The target is a KTSC domain-containing protein from Flavobacteriaceae.

Target sequence: MERYRNSSGNSPITHFHISDNSISVWFKDGKKNPYIYPVYEIGNYHFQQLIQRAISGKGLSSYINQNVRNDFIK

Starting antibody Fv, numbered sequentially along each chain: VH: QVQLQESGPGLVKPSETLSLTCTVSGGSISSGNPEWGWIRQPPGKGLEWIGSIADEENIYYNPSLKSRVTISVDTSKNQFSLKMNSMTAADTAVYYCARYGPAPRRRRRRRPQDDFAYWGQGTLVTVSS VL: QSALTQPPSVSGAPGQRVAISCTGSSANGGEFPLFHWYQQLPRTAPKLLIYGNSNRASGVPDRFSGSQSGTSASLVITGLQPEDEADYFCQSFDIKQLLQVFGTGTKVTVL

Structure prediction before any mutation:
């Protein structure tokens, strides 16, 4: 579990974890933490984009909301 | 179908700045959340990623080139650009622009598309006095 | 520096099977979660063959397949045909360095 840098200071995301086939995201006040986004649900491109933004600390929450909003494991 | 075309000078003098533009057609550059990249290939050699832009907050550069490279987007012209300062003979290469985009979400259809990588045809840039 | 190492060349007769390895390494402990493969015919731009380790791009024959294990990936061509003679590049994203990395390239020769 890695700390999300939150470079803008405005993201609700606190932590993330990257595995071979999923990325897990923790939200401040999240009811279902962690929110697990599996590559089989979101696809290879979105998986790479989530990883890039998680590591960079920029734009992860907005990307999730625009592209994979409900694609976490329920 | 999205198509990409590089444009710019084929000859650049040592120490000068290379400026290349990629014109996107068959779709809007601002549509979706694709990544727009520049890749080069010295003659007879392998591919080297120069950098990519996904959005204004997510611009990525090859560390070996980062100090002299800038990638930008002009949405009004449907273009993205590469500037590379301080060119040397070692920078002689074919320069490609490319799009890395999402496979279409298959909500009502079975098969995803392979829109993940579209490439321009490439443009040779020679650095010579 | 992040690198994806491939054999410089492989060869096979028509109808045979060839395999191309792609091995990731990084001096800073880089990680490569997904691999893509490109075919480059002489004097042309690279063309996507395989994305996300094992998915064939549109129009790619099923004799091309990809797989991944750890920091390595493999492209397999079965039923080798003369038109498969080309350069093949793997590519991945180093998630720790935030780098796109292309493999060193493999020339496939059809005998």
């Amino acid at each position: 579990m890695e700390r999300y840098r939150n470079s803008s200071g405005n993201s609700p995301i606190t932590h993330f974890h990257i595995s071979d086939n999923s990325i897990s995201v923790w939200f401040k006040d999240g009811k279902k933490n962690p929110y697990i986004y599996p590559v089989y649900e979101i696809g290879n491109y979105h998986f790479q984009q989530l990883i890039q933004r998680a590591i960079s600390g920029k734009g992860l929450s907005s990307y999730i909301n625009q592209n994979v909003r409900n694609d976490f494991i329920k | 179908q999205v198509q990409l075309q590089e444009s710019g000078p084929g000859l650049v003098k040592p120490s000068e700045t290379l400026s290349l533009t990629c014109t996107v057609s068959g779709g809007s550059i601002s549509s979706g959340n694709p990544e727009w990249g520049w890749i080069r290939q010295p003659p007879g050699k392998g591919l080297e990623w120069i950098g990519s832009i996904a959005d204004e907050e997510n611009i990525y550069y090859n560390p070996s080139l980062k100090s002299r490279v800038t990638i930008s987007v002009d949405t009004s012209k449907n273009q993205f650009s590469l500037k590379m300062n301080s060119m040397t003979a070692a920078d002689t290469a074919v320069y490609y622009c490319a799009r890395y985009g999402p496979a279409p979400r298959r909500r009502r259809r079975r098969r995803p598309q392979d829109d993940f990588a579209y490439w321009g045809q490439g443009t040779l840039v020679t650095v010579s006095s | 520096q992040s690198a994806l190492t491939q054999p410089p060349s492989v060869s096979g007769a028509p109808g045979q099977r060839v395999a191309i390895s792609c091995t990731g390494s990084s001096a800073n402990g880089g990680e490569f979660p997904l691999f893509h493969w490109y075919q480059q015919l002489p004097r042309t731009a690279p063309k996507l063959l395989i994305y996300g380790n094992s998915n064939r791009a549109s129009g790619v024959p099923d004799r091309f397949s990809g797989s991944q294990s750890g920091t390595s990936a493999s492209l397999v061509i079965t039923g080798l045909q003369p038109e498969d003679e080309a350069d093949y590049f793997c590519q991945s994203f180093d998630i720790k360095q935030l780098l796109q990395v292309f493999g060193t390239g493999t020339k496939v020769t059809v005998l």

Every binding outcome here rests on computed structures, and nothing has been measured.

Due to heavy-chain N58A, the predicted interaction is reinforced relative to the starting design. The asparagine hydrogen-bonds to target S56 and the backbone of K58, whereas alanine only grazes R53. Heavy-chain E57 meanwhile settles against target G59. The contacts do not readily explain the gain, but this design becomes the template.

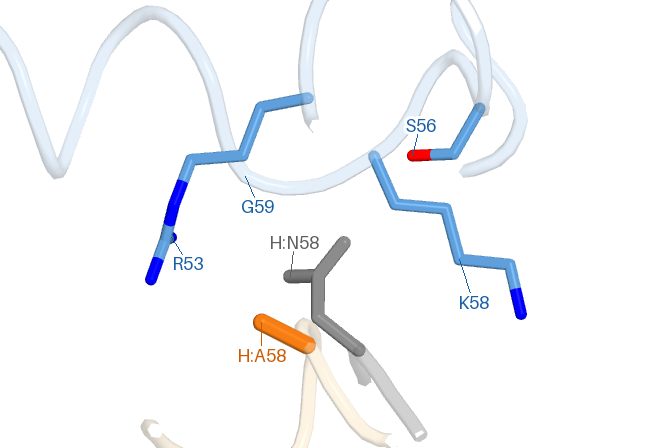
Heavy-chain N58A near target R53, S56, K58 and G59, with the old side chain gray, the new one orange and target residues blue. Here and below, any dashes link polar atoms that lie close in one sampled model; only those that persist from model to model count as bonds in the text.

Consider heavy-chain D55S/E57Y/R105Q/R106K. Relative to the template, predicted affinity is sharply lowered, and the complex cannot be placed reliably. Neither arginine has a steady contact in the template, but D55 forms a salt bridge with target R53. Serine lacks that charge, a plausible cost, though the replacements are not tested separately.

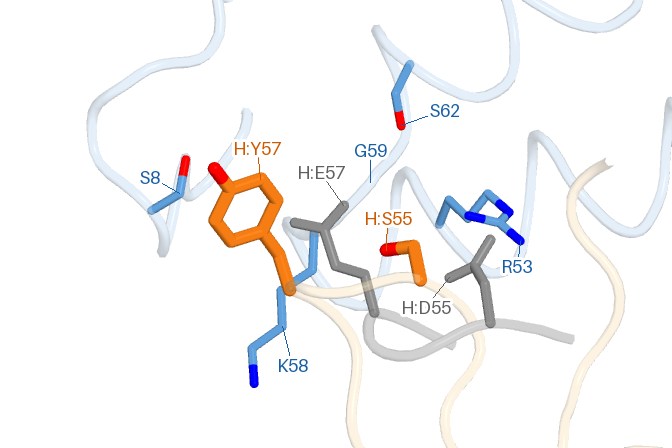
Heavy-chain E57Y/D55S with target R53, K58 and G59.

In the design with heavy-chain G32L/Y60F/R106T and light-chain I95M, modelled recognition is far poorer than in the template. The antibody shifts, and light-chain M95 meets target F47 where isoleucine lay against I51. Heavy-chain F60 keeps its contact with target Q52, but heavy-chain F116 leaves Y45 and light-chain L98 leaves S56. Looser packing may account for the decline.

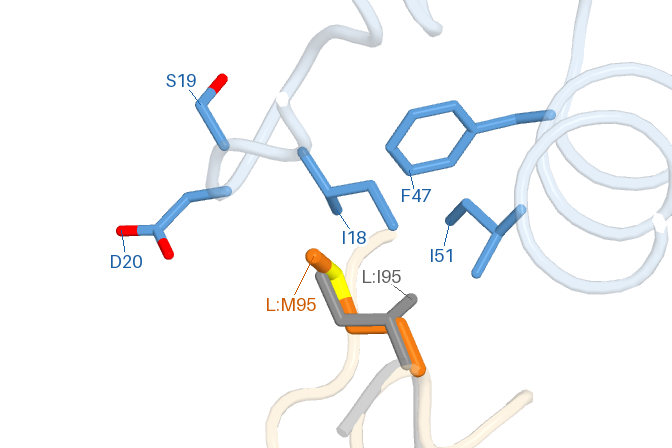
Light-chain I95M near target F47 and I51, with the old binder laid onto the new pose.

Heavy-chain E35Q/Y100W is evaluated next, and the prediction is favorable. Q35 retains the backbone hydrogen bond to target Y45 and adds a bond to Q52. An amide can both donate and accept hydrogen bonds, which may suit this glutamine-rich surface better than a carboxylate does. Heavy-chain W100, like the tyrosine before it, only brushes target Y45. Both replacements enter the template, and their shares of the gain are unknown.

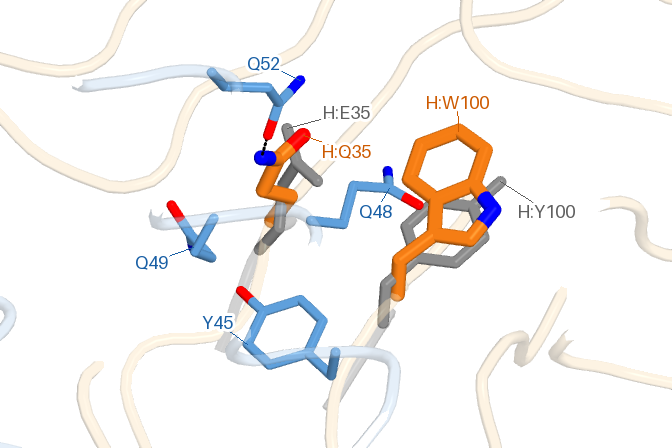
Heavy-chain E35Q/Y100W with target Y45, Q48, Q49 and Q52.

With heavy-chain A58N and light-chain E31R/F93L/Q100W, computed affinity goes up. Light-chain E31 has no steady partner, but arginine forms a salt bridge with target D20 and a hydrogen bond to the backbone of I18. Light-chain W100 lies against target Q48, while the smaller L93 eases away from I51 and Q52. The restored heavy-chain N58 rests on target R53, and heavy-chain Q35 gains a bond to Q49. Better charge matching and added packing probably both contribute, and the whole set joins the template.

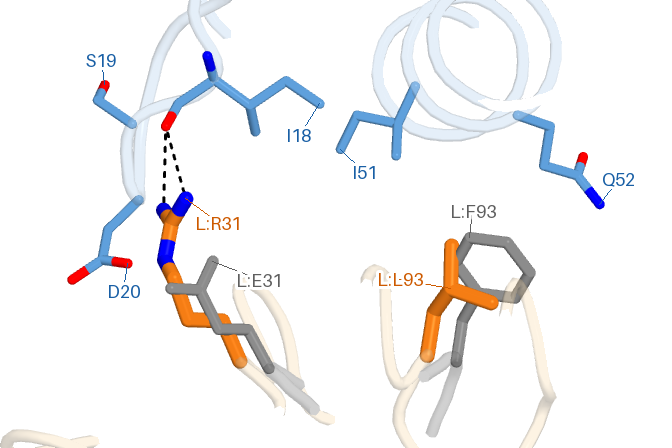
Light-chain F93L/E31R with target I18, D20, I51 and Q52.

Binding-wise, the design with heavy-chain N33S/S52P/Y60H and light-chain N55R is predicted to be severely impaired. No dependable pose emerges. In the template, heavy-chain N33 hydrogen-bonds to target N67, which the shorter serine might not reach. Proline at heavy-chain position 52 could also strain the backbone.

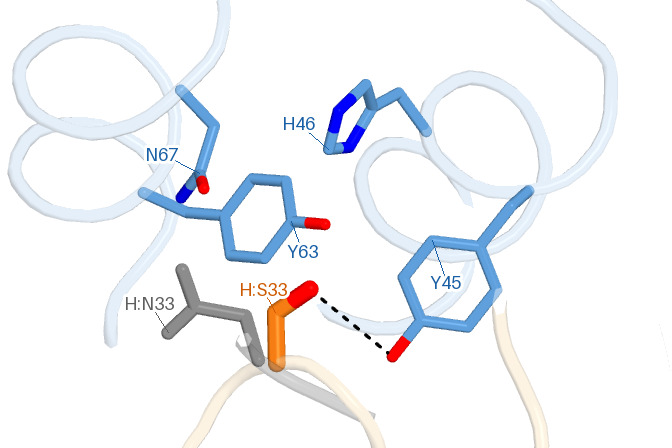
Heavy-chain N33S with target Y45, Y63 and N67.

Due to heavy-chain E57W/R107Y with light-chain L93Q/W100S, the modelled interaction is badly undermined. The antibody's placement is too uncertain to read new contacts. Among the old residues, only light-chain W100 makes substantial contact, with target Q48, so trading its broad ring for serine is one possible cause.

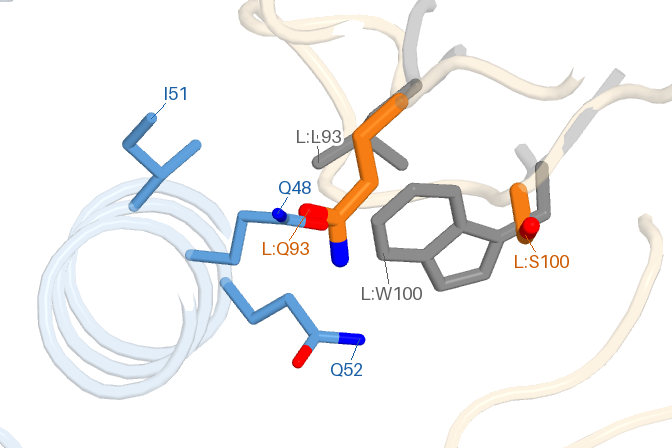
Light-chain L93Q/W100S near target Q48, I51 and Q52, with the variant laid onto the template's pose.

Consider heavy-chain S52M with light-chain Y51M/L93F/L98Y. Predicted affinity falls far below the template's. Light-chain L98 spans target Q52, I55 and S56, whereas tyrosine moves toward I51, and light-chain F93 now meets N44 and Q48. In this shifted pose, heavy-chain Q35 trades its bonds to target Q49 and Q52 for Q48, and light-chain R31 loses I18. The added bulk may push the antibody out of register.

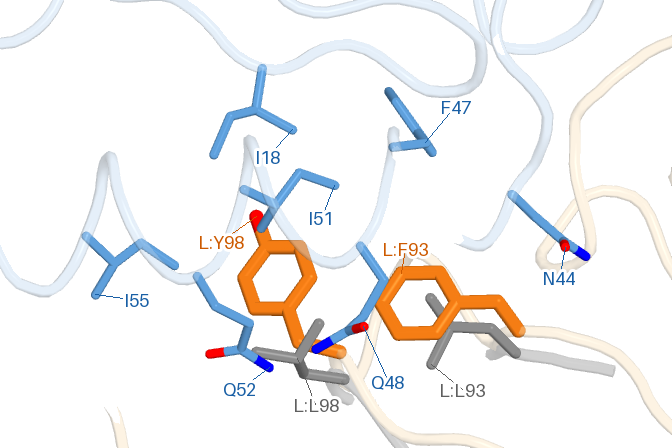
Light-chain L98Y/L93F near target N44, Q48, I51, Q52 and I55, with the old binder laid onto the new pose.

In the light-chain L34G/L93W design, predicted recognition is much poorer than in the template. L34 nestles among target N44, F47 and Q48, and glycine gives up all of this. Light-chain W93 reaches target Q48 and Q52, and light-chain F32 finds V39 and F47. These gains apparently fail to compensate, since light-chain R31 also loses target I18 and D20, and light-chain H36 its bond to Q48.

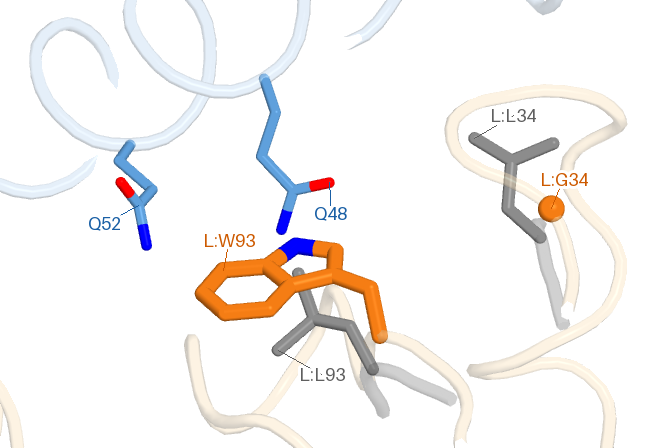
Light-chain L34G/L93W with target Q48 and Q52, the old binder laid onto the new pose.

For heavy-chain Y60Q with light-chain Y51S, the computed verdict is unfavorable. Both new residues make hydrogen bonds, Q60 to target Q52 and S51 to target N44. However, the tyrosine ring against Q52 is gone, and heavy-chain Q35 loses Q49. Exposed hydrogen bonds compete with water, so they may not repay the lost packing.

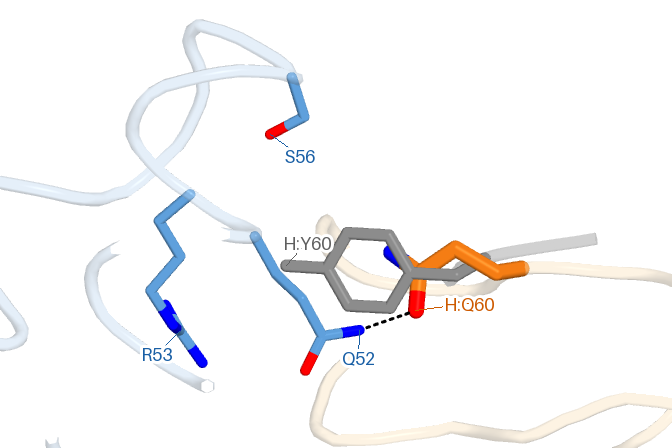
Heavy-chain Y60Q with target Q52, R53 and S56.

With heavy-chain N33F/P34L and light-chain L34I/L98T, expected affinity goes down steeply. Heavy-chain F33 keeps the backbone bond to target Y45 and lies against Y63, Q66 and N67, but its ring cannot replace the hydrogen bond to N67. Light-chain I34 moves from target F47 and Q48 toward V39, and the shorter T98 no longer reaches I55 or S56. Any of these losses could matter.

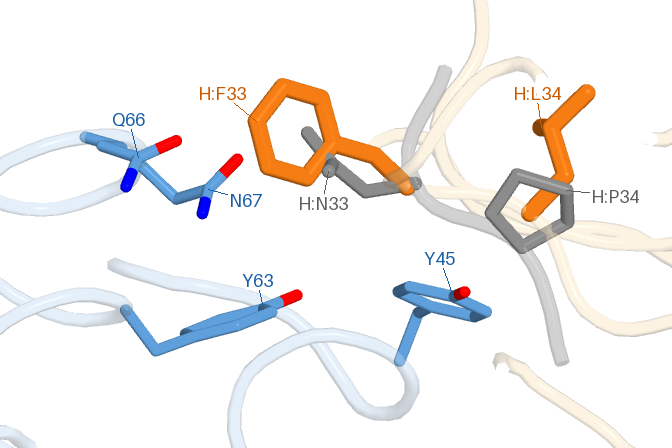
Heavy-chain N33F/P34L with target Y45, Y63, Q66 and N67.

Binding-wise, heavy-chain G101I with light-chain L98M is predicted to be greatly impaired. I101, like glycine, only skims target Y45. M98 abandons leucine's site for target Q48 and I51 as the pose shifts. Heavy-chain Q35 again swaps target Q49 and Q52 for Q48, and light-chain R31 loses I18. The resemblance to the L98Y design suggests that leucine's shape helps hold the register.

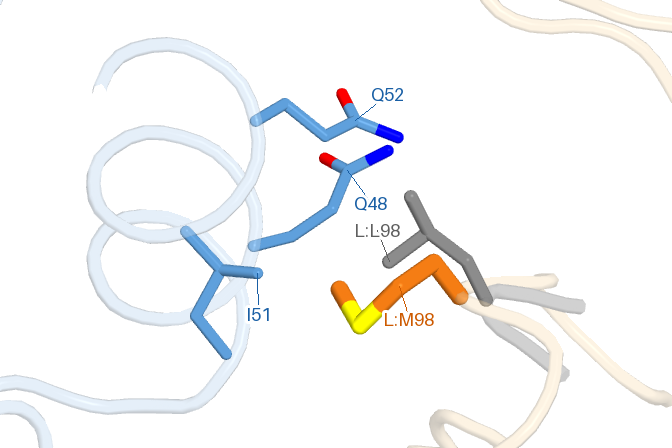
Light-chain L98M near target Q48, I51 and Q52, with the old binder laid onto the new pose.

Due to light-chain L34D alone, the predicted interaction is undermined. Aspartate stays by target N44 and reaches Y45 but leaves F47 and Q48. The antibody moves, breaking the backbone bonds from heavy-chain N33 and Q35 to target Y45, and the N33 bond to N67. A charged group probably suits the spot beside F47 less well than leucine does.

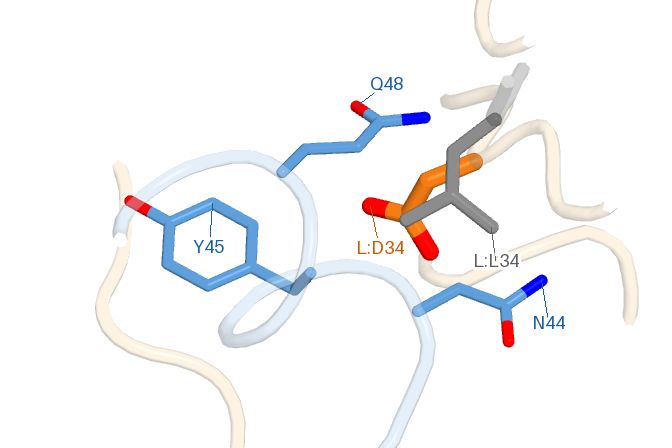
Light-chain L34D near target N44, Y45 and Q48, with the old binder laid onto the new pose.

Consider heavy-chain N33R/P102W/F116Q with light-chain L93H. Modelled affinity is greatly lowered, and no trustworthy arrangement is found. In the template, heavy-chain N33, P102 and F116 all engage target Y45. Enlarging the first two and removing the ring of the third may dismantle its pocket.

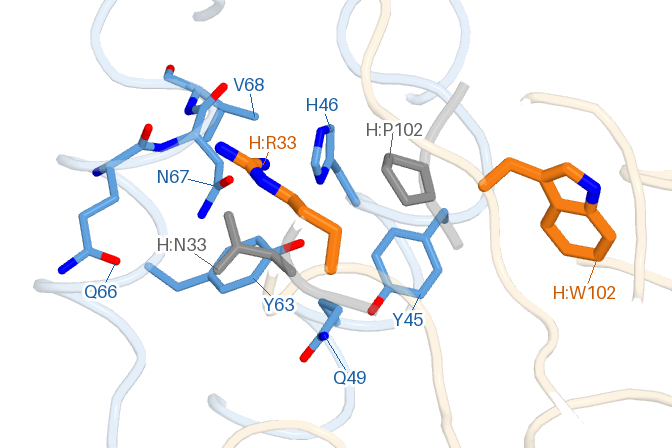
Heavy-chain N33R/P102W near target Y45, H46 and N67, with the variant laid onto the template's pose.

In the design with heavy-chain Y60F and light-chain P33R/G52S/N55P, computed recognition is far poorer than in the template. Light-chain R33 hydrogen-bonds to target N21 and the D20 backbone, light-chain S52 meets N44, and heavy-chain F60 stays on Q52. Yet light-chain R31 loses its bond to target I18, and heavy-chain Q35 its bond to Q49. The contacts hardly explain so large a drop, though moving prolines may alter loop shape.

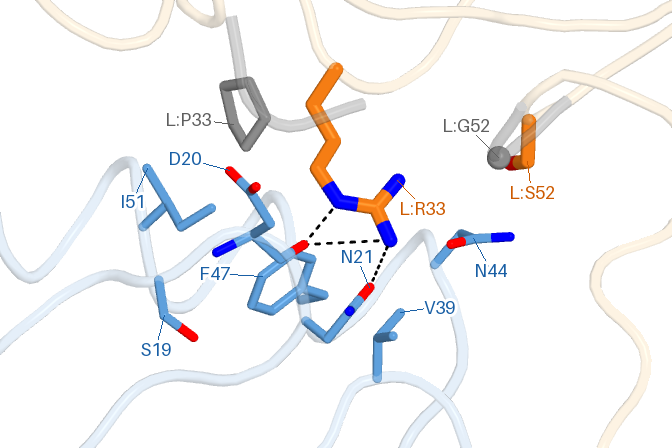
Light-chain P33R/G52S with target D20, N21, N44 and F47.

For heavy-chain Y60R with light-chain G52T, the prediction is unfavorable. R60 still lies against target Q52, and T52 loses glycine's faint contact with N44. The pose shifts, and heavy-chain Q35 exchanges target Q49 and Q52 for Q48. A new salt bridge from heavy-chain E57 to target K58 seems insufficient to offset this.

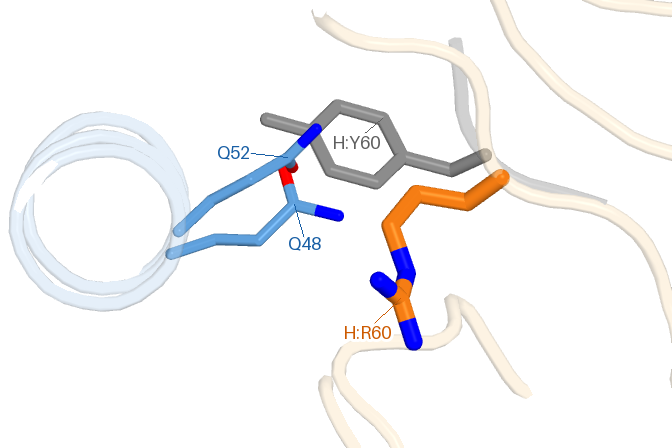
Heavy-chain Y60R near target Q48 and Q52, with the old binder laid onto the new pose.

The best design overall carries heavy-chain E35Q/Y100W and light-chain E31R/F93L/Q100W, with heavy-chain position 58 back to asparagine. It is predicted to bind far better than the start, and its modelled interface is confident.

Final sequence: VH: QVQLQESGPGLVKPSETLSLTCTVSGGSISSGNPQWGWIRQPPGKGLEWIGSIADEENIYYNPSLKSRVTISVDTSKNQFSLKMNSMTAADTAVYYCARWGPAPRRRRRRRPQDDFAYWGQGTLVTVSS VL: QSALTQPPSVSGAPGQRVAISCTGSSANGGRFPLFHWYQQLPRTAPKLLIYGNSNRASGVPDRFSGSQSGTSASLVITGLQPEDEADYFCQSLDIKQLLWVFGTGTKVTVL

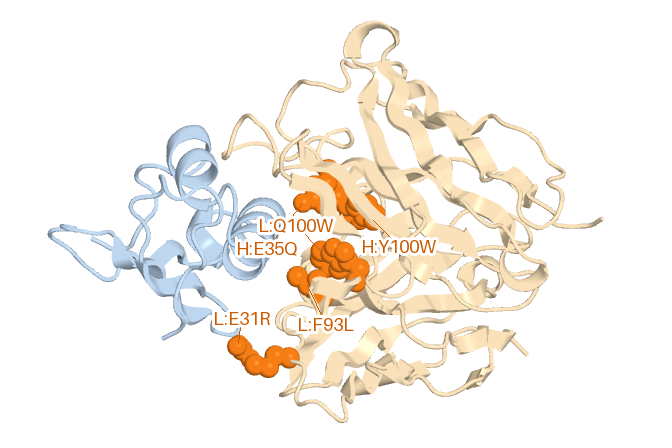
The final complex, with the target pale blue, the binder pale orange and side chains that differ from the start as orange spheres.

The predictions favor a binder that follows the target's helical face from N44 to S56. Target Y45 is best surrounded by the rings of heavy-chain W100, P102 and F116, with backbone hydrogen bonds from heavy-chain N33 and Q35. Amides suit those last positions, N33 bonding to target N67 and Q35 to Q49 and Q52.

Nonpolar and aromatic side chains supply the packing: light-chain L34 at target F47, I95 at I18 and I51, L98 at I55 and W100 at Q48, plus heavy-chain Y60 at Q52. Complementary charges hold the edges, with light-chain R31 facing target D20 and heavy-chain D55 facing R53.

The predictions most directly disfavor aspartate at light-chain position 34. Evidence from combined replacements also argues against disturbing light-chain L98, heavy-chain Y60 or the pocket around target Y45, and against new contacts that cost heavy-chain Q35 or light-chain R31 their partners.